Minibinder design against an Rrf2 family transcriptional regulator

The target was an Rrf2 family transcriptional regulator from Eubacteriales Family XIII. Incertae Sedis.

Target sequence: MLINRETDYAFRLVRNLSPDKPKSISAIVDIEHITSPIAYKVARKLEKGGLLKSVRGNAGGYMLTRGLDQITLYDVFVIMENDPYVNLCMKEGHVCPNNVAGNQCKIHYELRRIQEVLKKEMSTPLSEILD

Starting binder sequence: SKEARLELLIELLKTLRRLLKIADDPEIKRIIRKMKRMVMIILYLRFGREAYEKYAAEDEEEEEAESQ

Predicted complex (target, then binder):
Amino acid sequence: MLINRETDYAFRLVRNLSPDKPKSISAIVDIEHITSPIAYKVARKLEKGGLLKSVRGNAGGYMLTRGLDQITLYDVFVIMENDPYVNLCMKEGHVCPNNVAGNQCKIHYELRRIQEVLKKEMSTPLSEILD
Amino acid sequence: SKEARLELLIELLKTLRRLLKIADDPEIKRIIRKMKRMVMIILYLRFGREAYEKYAAEDEEEEEAESQ
Repeated sequence: MLINRETDYAFRLVRNLSPDKPKSISAIVDIEHITSPIAYKVARKLEKGGLLKSVRGNAGGYMLTRGLDQITLYDVFVIMENDPYVNLCMKEGHVCPNNVAGNQCKIHYELRRIQEVLKKEMSTPLSEILD
Repeated sequence: SKEARLELLIELLKTLRRLLKIADDPEIKRIIRKMKRMVMIILYLRFGREAYEKYAAEDEEEEEAESQ
């Protein structure tokens, strides 16, 4: 599978939560047909990352810290995918990292172009995607 | 438009697949595979499970053939 299971679960949780009132993880597990232990693990990661907060009590659960219009695809991705992928080309962003003669910068040029398109796409607010 | 975004994402995926075939550096290959994963996440979220599965199956078949 190309998508990380925990990253998939993160989007399933977030699309069922709001900044207005909490919802239990068990309710979301039922709606999304996902596994409960992974869902709770993901909820804790998102809380540690600042996207969720827990609310105690019988009517408690988790809620978003801000609206889906204030959370981007990238905000979720970076919490769930602990990999500085974006930084590799950025560390050498002013110079082609492959300066080896004969190996040309066409691959790096294409990767930079694609990276810029993906950065733009990943800056999309979740409210535009998770309807 | 939604159709234009789909065409863009498919173009990115095809380009990344082509670059993966010609790249020699293992780190560059790793970056390409991560970019493909990002494209697939966007496909899934914007166009649903059927679109995701269609293009994911194509990638898996091609990778298995290359491994053989």

The structures and binding outcomes described here were all computed, not measured.

The first candidate carried Tyr44→Phe, in the binder's second helix. The tyrosine had rested against the target's Ile3 and hydrogen-bonded to its Arg12. The modelled interface was about as good as before, so the starting sequence remained the working design. Lacking the hydroxyl, phenylalanine lost the hydrogen bond and only grazed Ile3, which suggested that the bond contributed little.

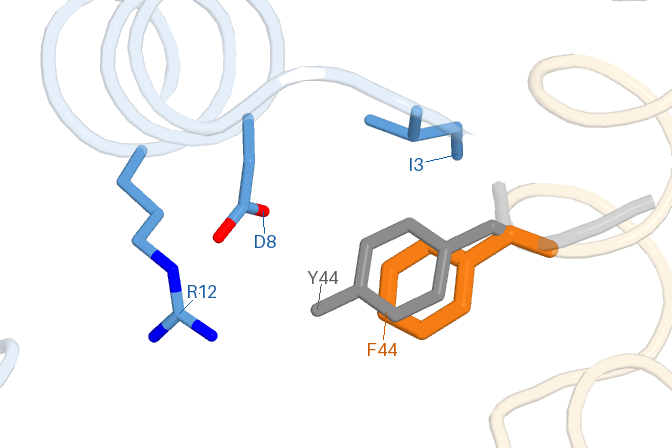
Tyr44→Phe, with the old side chain in gray, the new one in orange and the target's Ile3, Asp8 and Arg12 in blue. Dashes in these pictures mark polar contacts in a single prediction; the text follows the consensus of the predictions, so the two can differ.

Ile28→Thr changed a second-helix residue that lay against the target's Leu111. By the model, binding was no more or less likely, and the change was dropped. The smaller, more polar threonine only brushed the target's Gln104, Ile107 and Leu111. Binder Ile31 and Val39 gained contacts with target Val86 and Leu118, respectively, perhaps offsetting the loss.

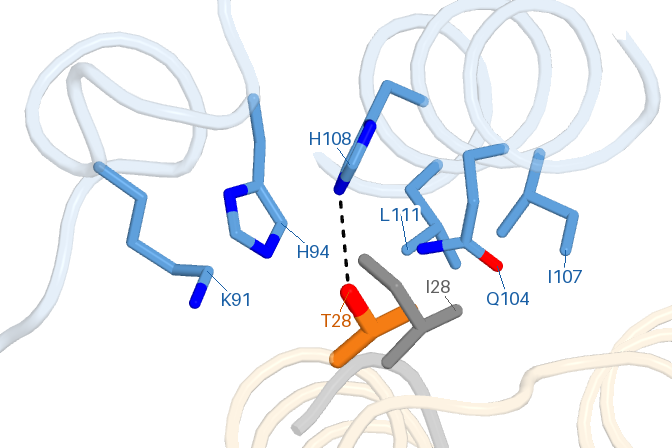
Ile28→Thr near the target's Gln104, Ile107, His108 and Leu111.

A turn further along, Ile31→Arg replaced a side chain nestled against the target's Tyr85 and Leu88. The modelled interface held level, and isoleucine stayed. Arginine gave up those contacts and just reached target Gln115, while binder Val39 met target Leu118 and binder Asp59 met target Leu2. Its flexibility may have let it keep its charge clear of the nonpolar patch.

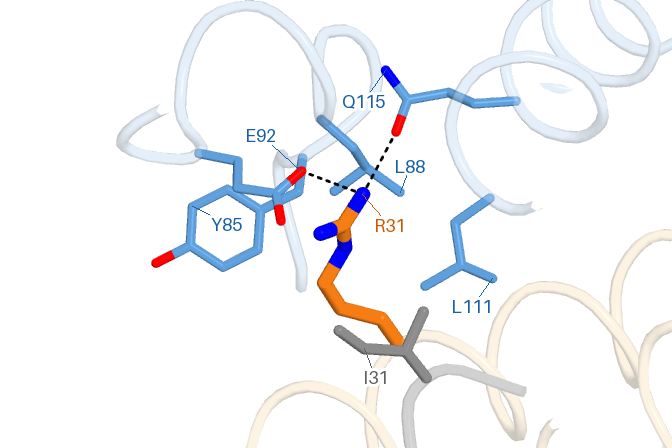
Ile31→Arg with the target's Tyr85, Leu88, Leu111 and Gln115.

Ile32→Val shortened the neighbouring binder residue, which touched the target's Leu111. This candidate was about as likely to bind, by the model, and was set aside. One carbon smaller, valine scarcely reached Leu111, so a close fit there seemed dispensable.

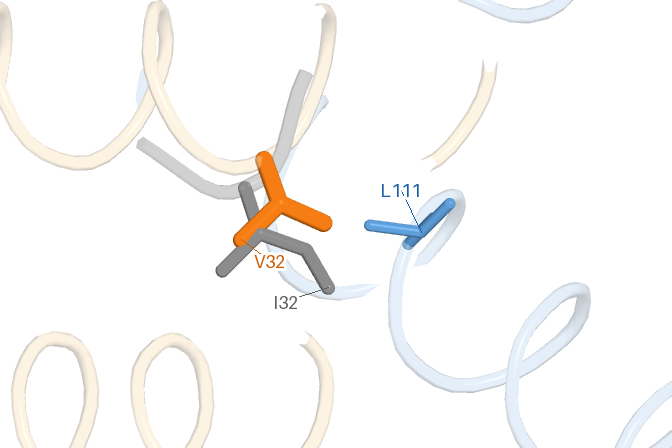
Ile32→Val beside the target's Leu111.

In the binder's first helix, Leu19→Ile altered a residue seated against the target's Ile107, Glu110 and Leu111. The modelled interface neither improved nor deteriorated, and leucine was retained. Isoleucine met the same residues, although binder Tyr44 lost touch with target Ile3. The site appeared to accept either shape of nonpolar side chain.

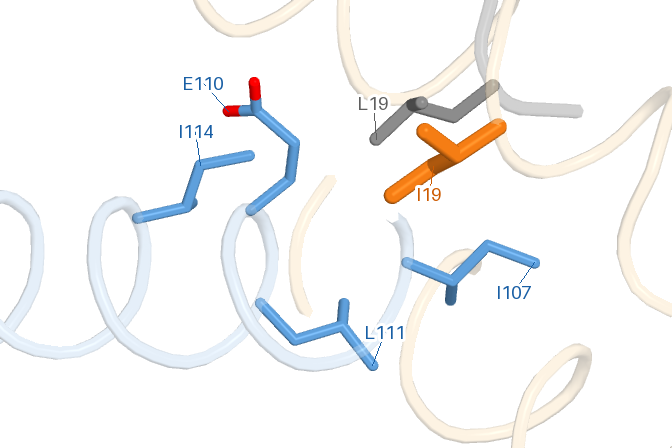
Leu19→Ile with the target's Ile107, Glu110, Leu111 and Ile114.

Glu11→Ala, also in the first helix, removed the binder's salt-bridge partner for target Arg113. By the model, the chance of binding was essentially unchanged, and the working design stood. Alanine made no lasting contact with the target. Salt bridges open to water often add little, which may have been the case here.

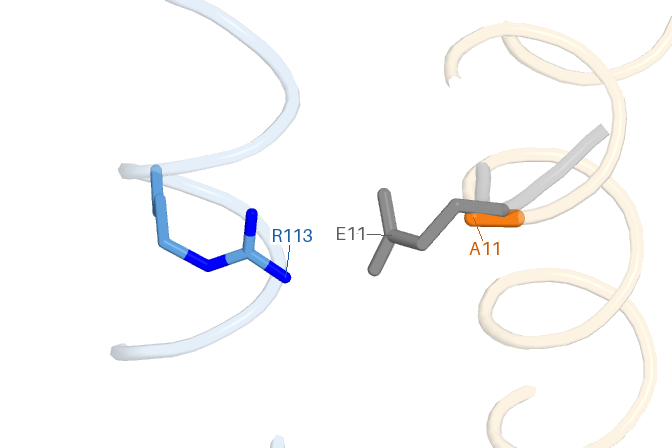
Glu11→Ala opposite the target's Arg113.

Ile41→Leu changed a second-helix residue tucked against the target's Ile3, Phe11 and Phe77. The modelled interface improved, and this candidate became the working design. Leucine touched the same residues, so the contacts alone did not explain the gain. It branches further from the backbone and favors a helix more than isoleucine does, and either trait might have helped it settle against the aromatic rings.

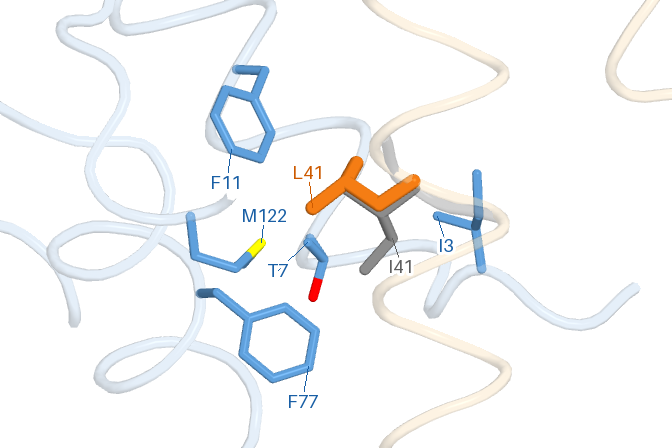
Ile41→Leu among the target's Ile3, Phe11, Phe77 and Met122.

On the Leu41 background, Glu11→Thr again replaced the binder glutamate paired with target Arg113. Binding was about equally likely by the model, and the change was not adopted. Threonine found no stable partner. Elsewhere, binder Asp24, Ile28 and Val39 gained contacts with target Gln104, His108 and Leu118, respectively, and binder Leu12 lost target Val117. As with alanine, the salt bridge seemed expendable.

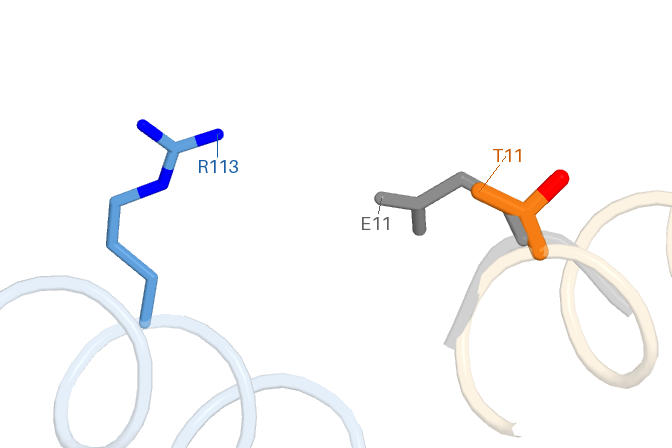
Glu11→Thr opposite the target's Arg113.

Ile22→Tyr put an aromatic ring at the end of the binder's first helix, where isoleucine had leaned on target Ile107. The modelled interface stayed much the same, and isoleucine was kept. Tyrosine only skimmed the target's Gln104 and Ile107, as might be expected at an edge with no pocket for extra bulk.

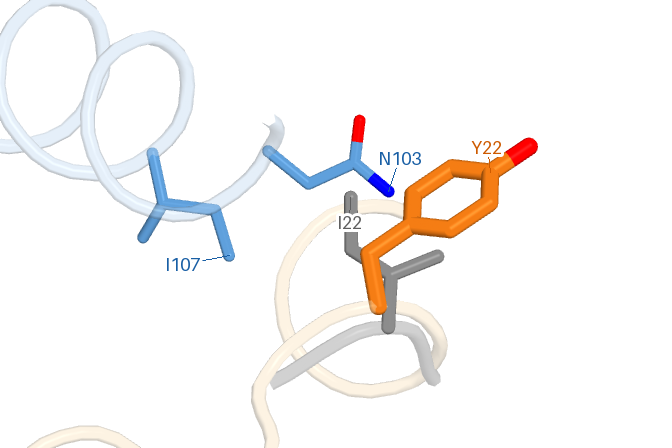
Ile22→Tyr near the target's Asn103 and Ile107.

Lys34→Arg exchanged one positive residue for another in the second helix. In the working design, the lysine lay along the target's Phe77 and Val86 and hydrogen-bonded to the backbone of its Asp83. The model rated binding about as likely as before, so lysine remained. Arginine kept the nonpolar contacts and bonded to the Val86 backbone instead, while binder Ile28 reached target His108. The two long, charged side chains apparently did much the same job.

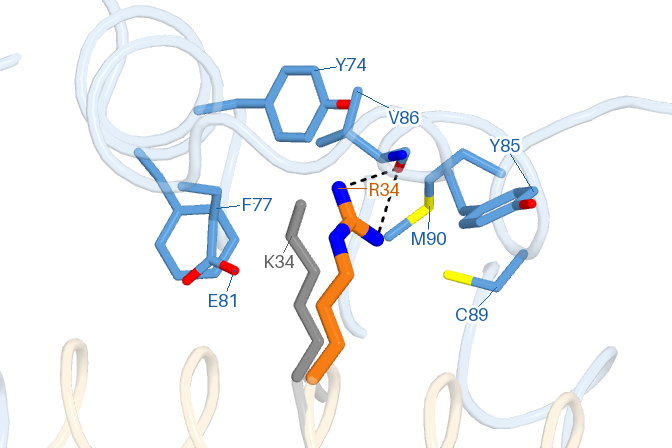
Lys34→Arg with the target's Phe77, Glu81, Tyr85 and Val86.

Ile22→Val trimmed the binder residue next to target Ile107. There was no appreciable change in the modelled interface, and the candidate went no further. Valine still touched Ile107, and a backbone hydrogen bond linked it to target Gln104. Together with the tyrosine result, this suggested that size mattered little here.

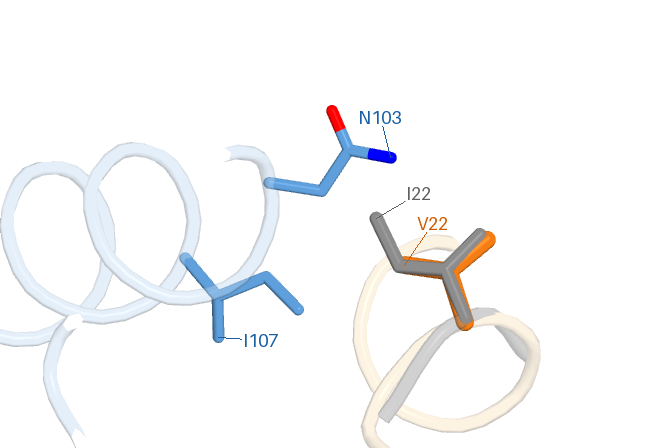
Ile22→Val near the target's Asn103 and Ile107.

Ile32→Leu reshaped the binder side chain that met target Leu111. By the model, it left the odds of binding about where they were, and it was not kept. Leucine preserved the contact, but binder Leu12 and Leu19 lost theirs with target Ile114 and Leu111, respectively. The position seemed indifferent among the aliphatic residues tried.

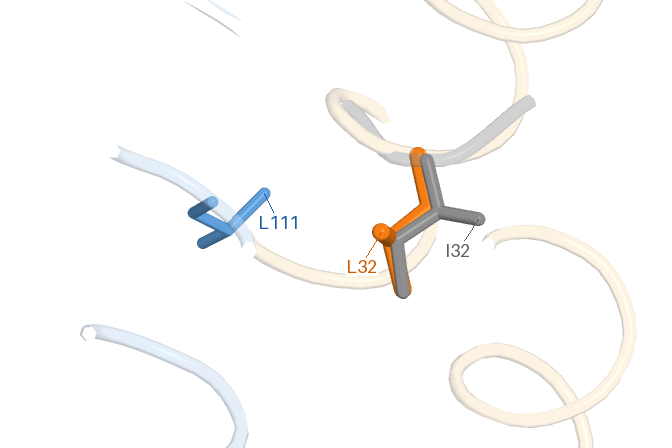
Ile32→Leu beside the target's Leu111.

Tyr44→Lys introduced a charge where the binder's tyrosine, in the working design, touched target Ile3. The modelled interface came out about even, and tyrosine stayed. Lysine kept that contact and formed a salt bridge with target Asp8, but also sat close to the positive target Arg12; binder Met40 gained contact with Ile3. Attraction and repulsion may have roughly cancelled.

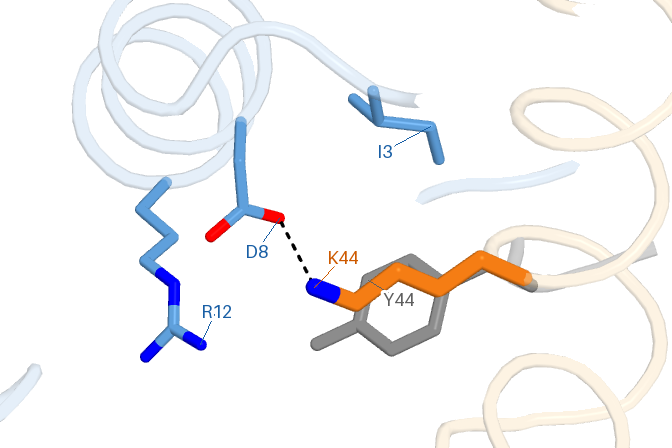
Tyr44→Lys with the target's Ile3, Asp8 and Arg12.

Lys34→Met removed the charge from the binder residue that ran along target Phe77 and Val86 and bonded to the Asp83 backbone. This candidate was more likely to bind, by the model, and became the working design. Methionine gave up the hydrogen bond but fitted against the target's Phe77, Asp83, Tyr85, Val86 and Cys89. Binder Glu27 gained a hydrogen bond to target His94, and binder Ile28 and Met35 reached target His108 and Cys89, respectively. Contacts of binder Met35 with target Ile114 and binder Leu45 with target Ile129 disappeared. This largely nonpolar site probably suited a neutral, flexible chain better than lysine or arginine, whose charges are costly to bury.

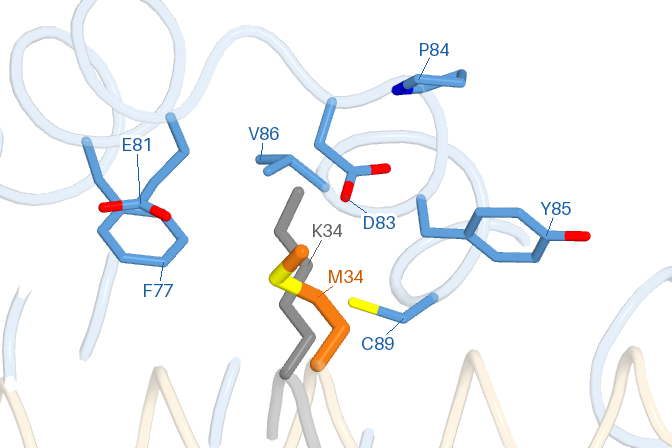
Lys34→Met with the target's Phe77, Asp83, Tyr85, Val86 and Cys89.

Met35→Tyr enlarged the adjacent binder residue, which touched the target's Cys89, Gln115 and Leu118. The modelled interface was no better or worse, and methionine was retained. Tyrosine kept those partners and added target Met90, Leu111 and Ile114, while binder Glu27 hydrogen-bonded to target Tyr85. However, binder Met34 lost target Asp83 and binder Met38 lost target Val86, so the ring may have gained ground at its neighbours' expense.

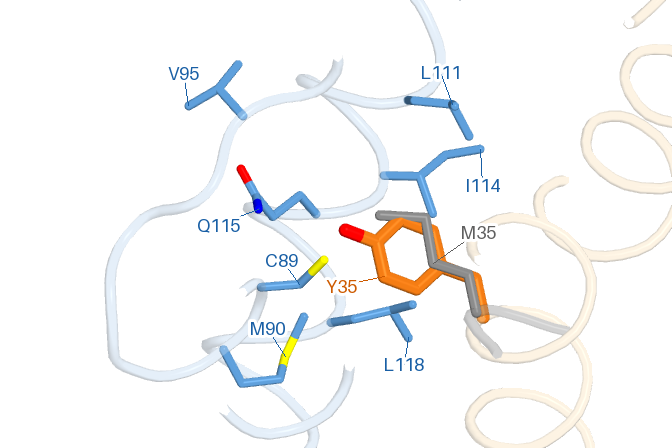
Met35→Tyr among the target's Cys89, Met90, Leu111, Ile114, Gln115 and Leu118.

Asp24→Glu lengthened a residue in the loop between the binder's first two helices, where aspartate touched and hydrogen-bonded to target Gln104. The model found binding about as likely, and the working design was left alone. Glutamate stayed against Gln104, now with a backbone hydrogen bond, and binder Arg37 picked up target Met1. The loop seemed able to accommodate either length.

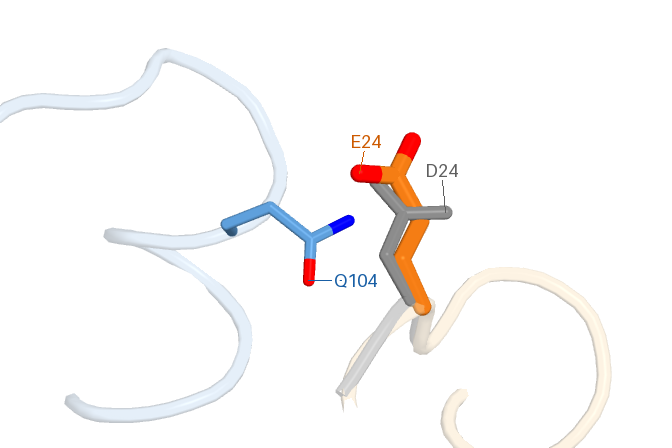
Asp24→Glu beside the target's Gln104.

The best design overall carried Lys34→Met/Ile41→Leu. It was more likely to bind than the starting design, by the model, and its interface was predicted with confidence.

Final binder sequence: SKEARLELLIELLKTLRRLLKIADDPEIKRIIRMMKRMVMLILYLRFGREAYEKYAAEDEEEEEAESQ

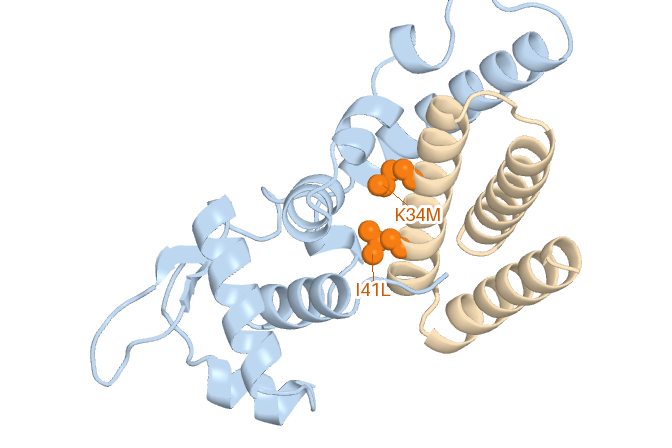
The final complex, with the target in pale blue, the binder in pale orange and the side chains that differ from the start as orange spheres.

For this target, the predictions favored a nonpolar face on the binder's second helix, with methionine at position 34 against target Phe77, Tyr85, Val86 and Cys89, and leucine at 41 against target Phe11 and Phe77. Binder Met38, Ile42 and Leu45 extended that face, while first-helix Leu8, Leu12, Thr15, Leu16 and Leu19 covered the target helix from Ile107 to Val117. Binder Arg5 and Arg46 paired with target Glu121, Arg30 with Asp83, and Arg37 with Glu81. Of these supporting residues only Leu19 was varied, so their importance was inferred from contacts.

Binder positions 11, 19, 22, 24, 28, 31, 32, 35 and 44 tolerated the replacements tried. No candidate made the modelled interface deteriorate, so the evidence on what to avoid was limited. The predictions favored avoiding a positive charge at 34 and choosing leucine over isoleucine at 41, and they gave no reward for extra bulk at 22 or 35, or for a salt bridge from 44 that brought a positive charge near target Arg12.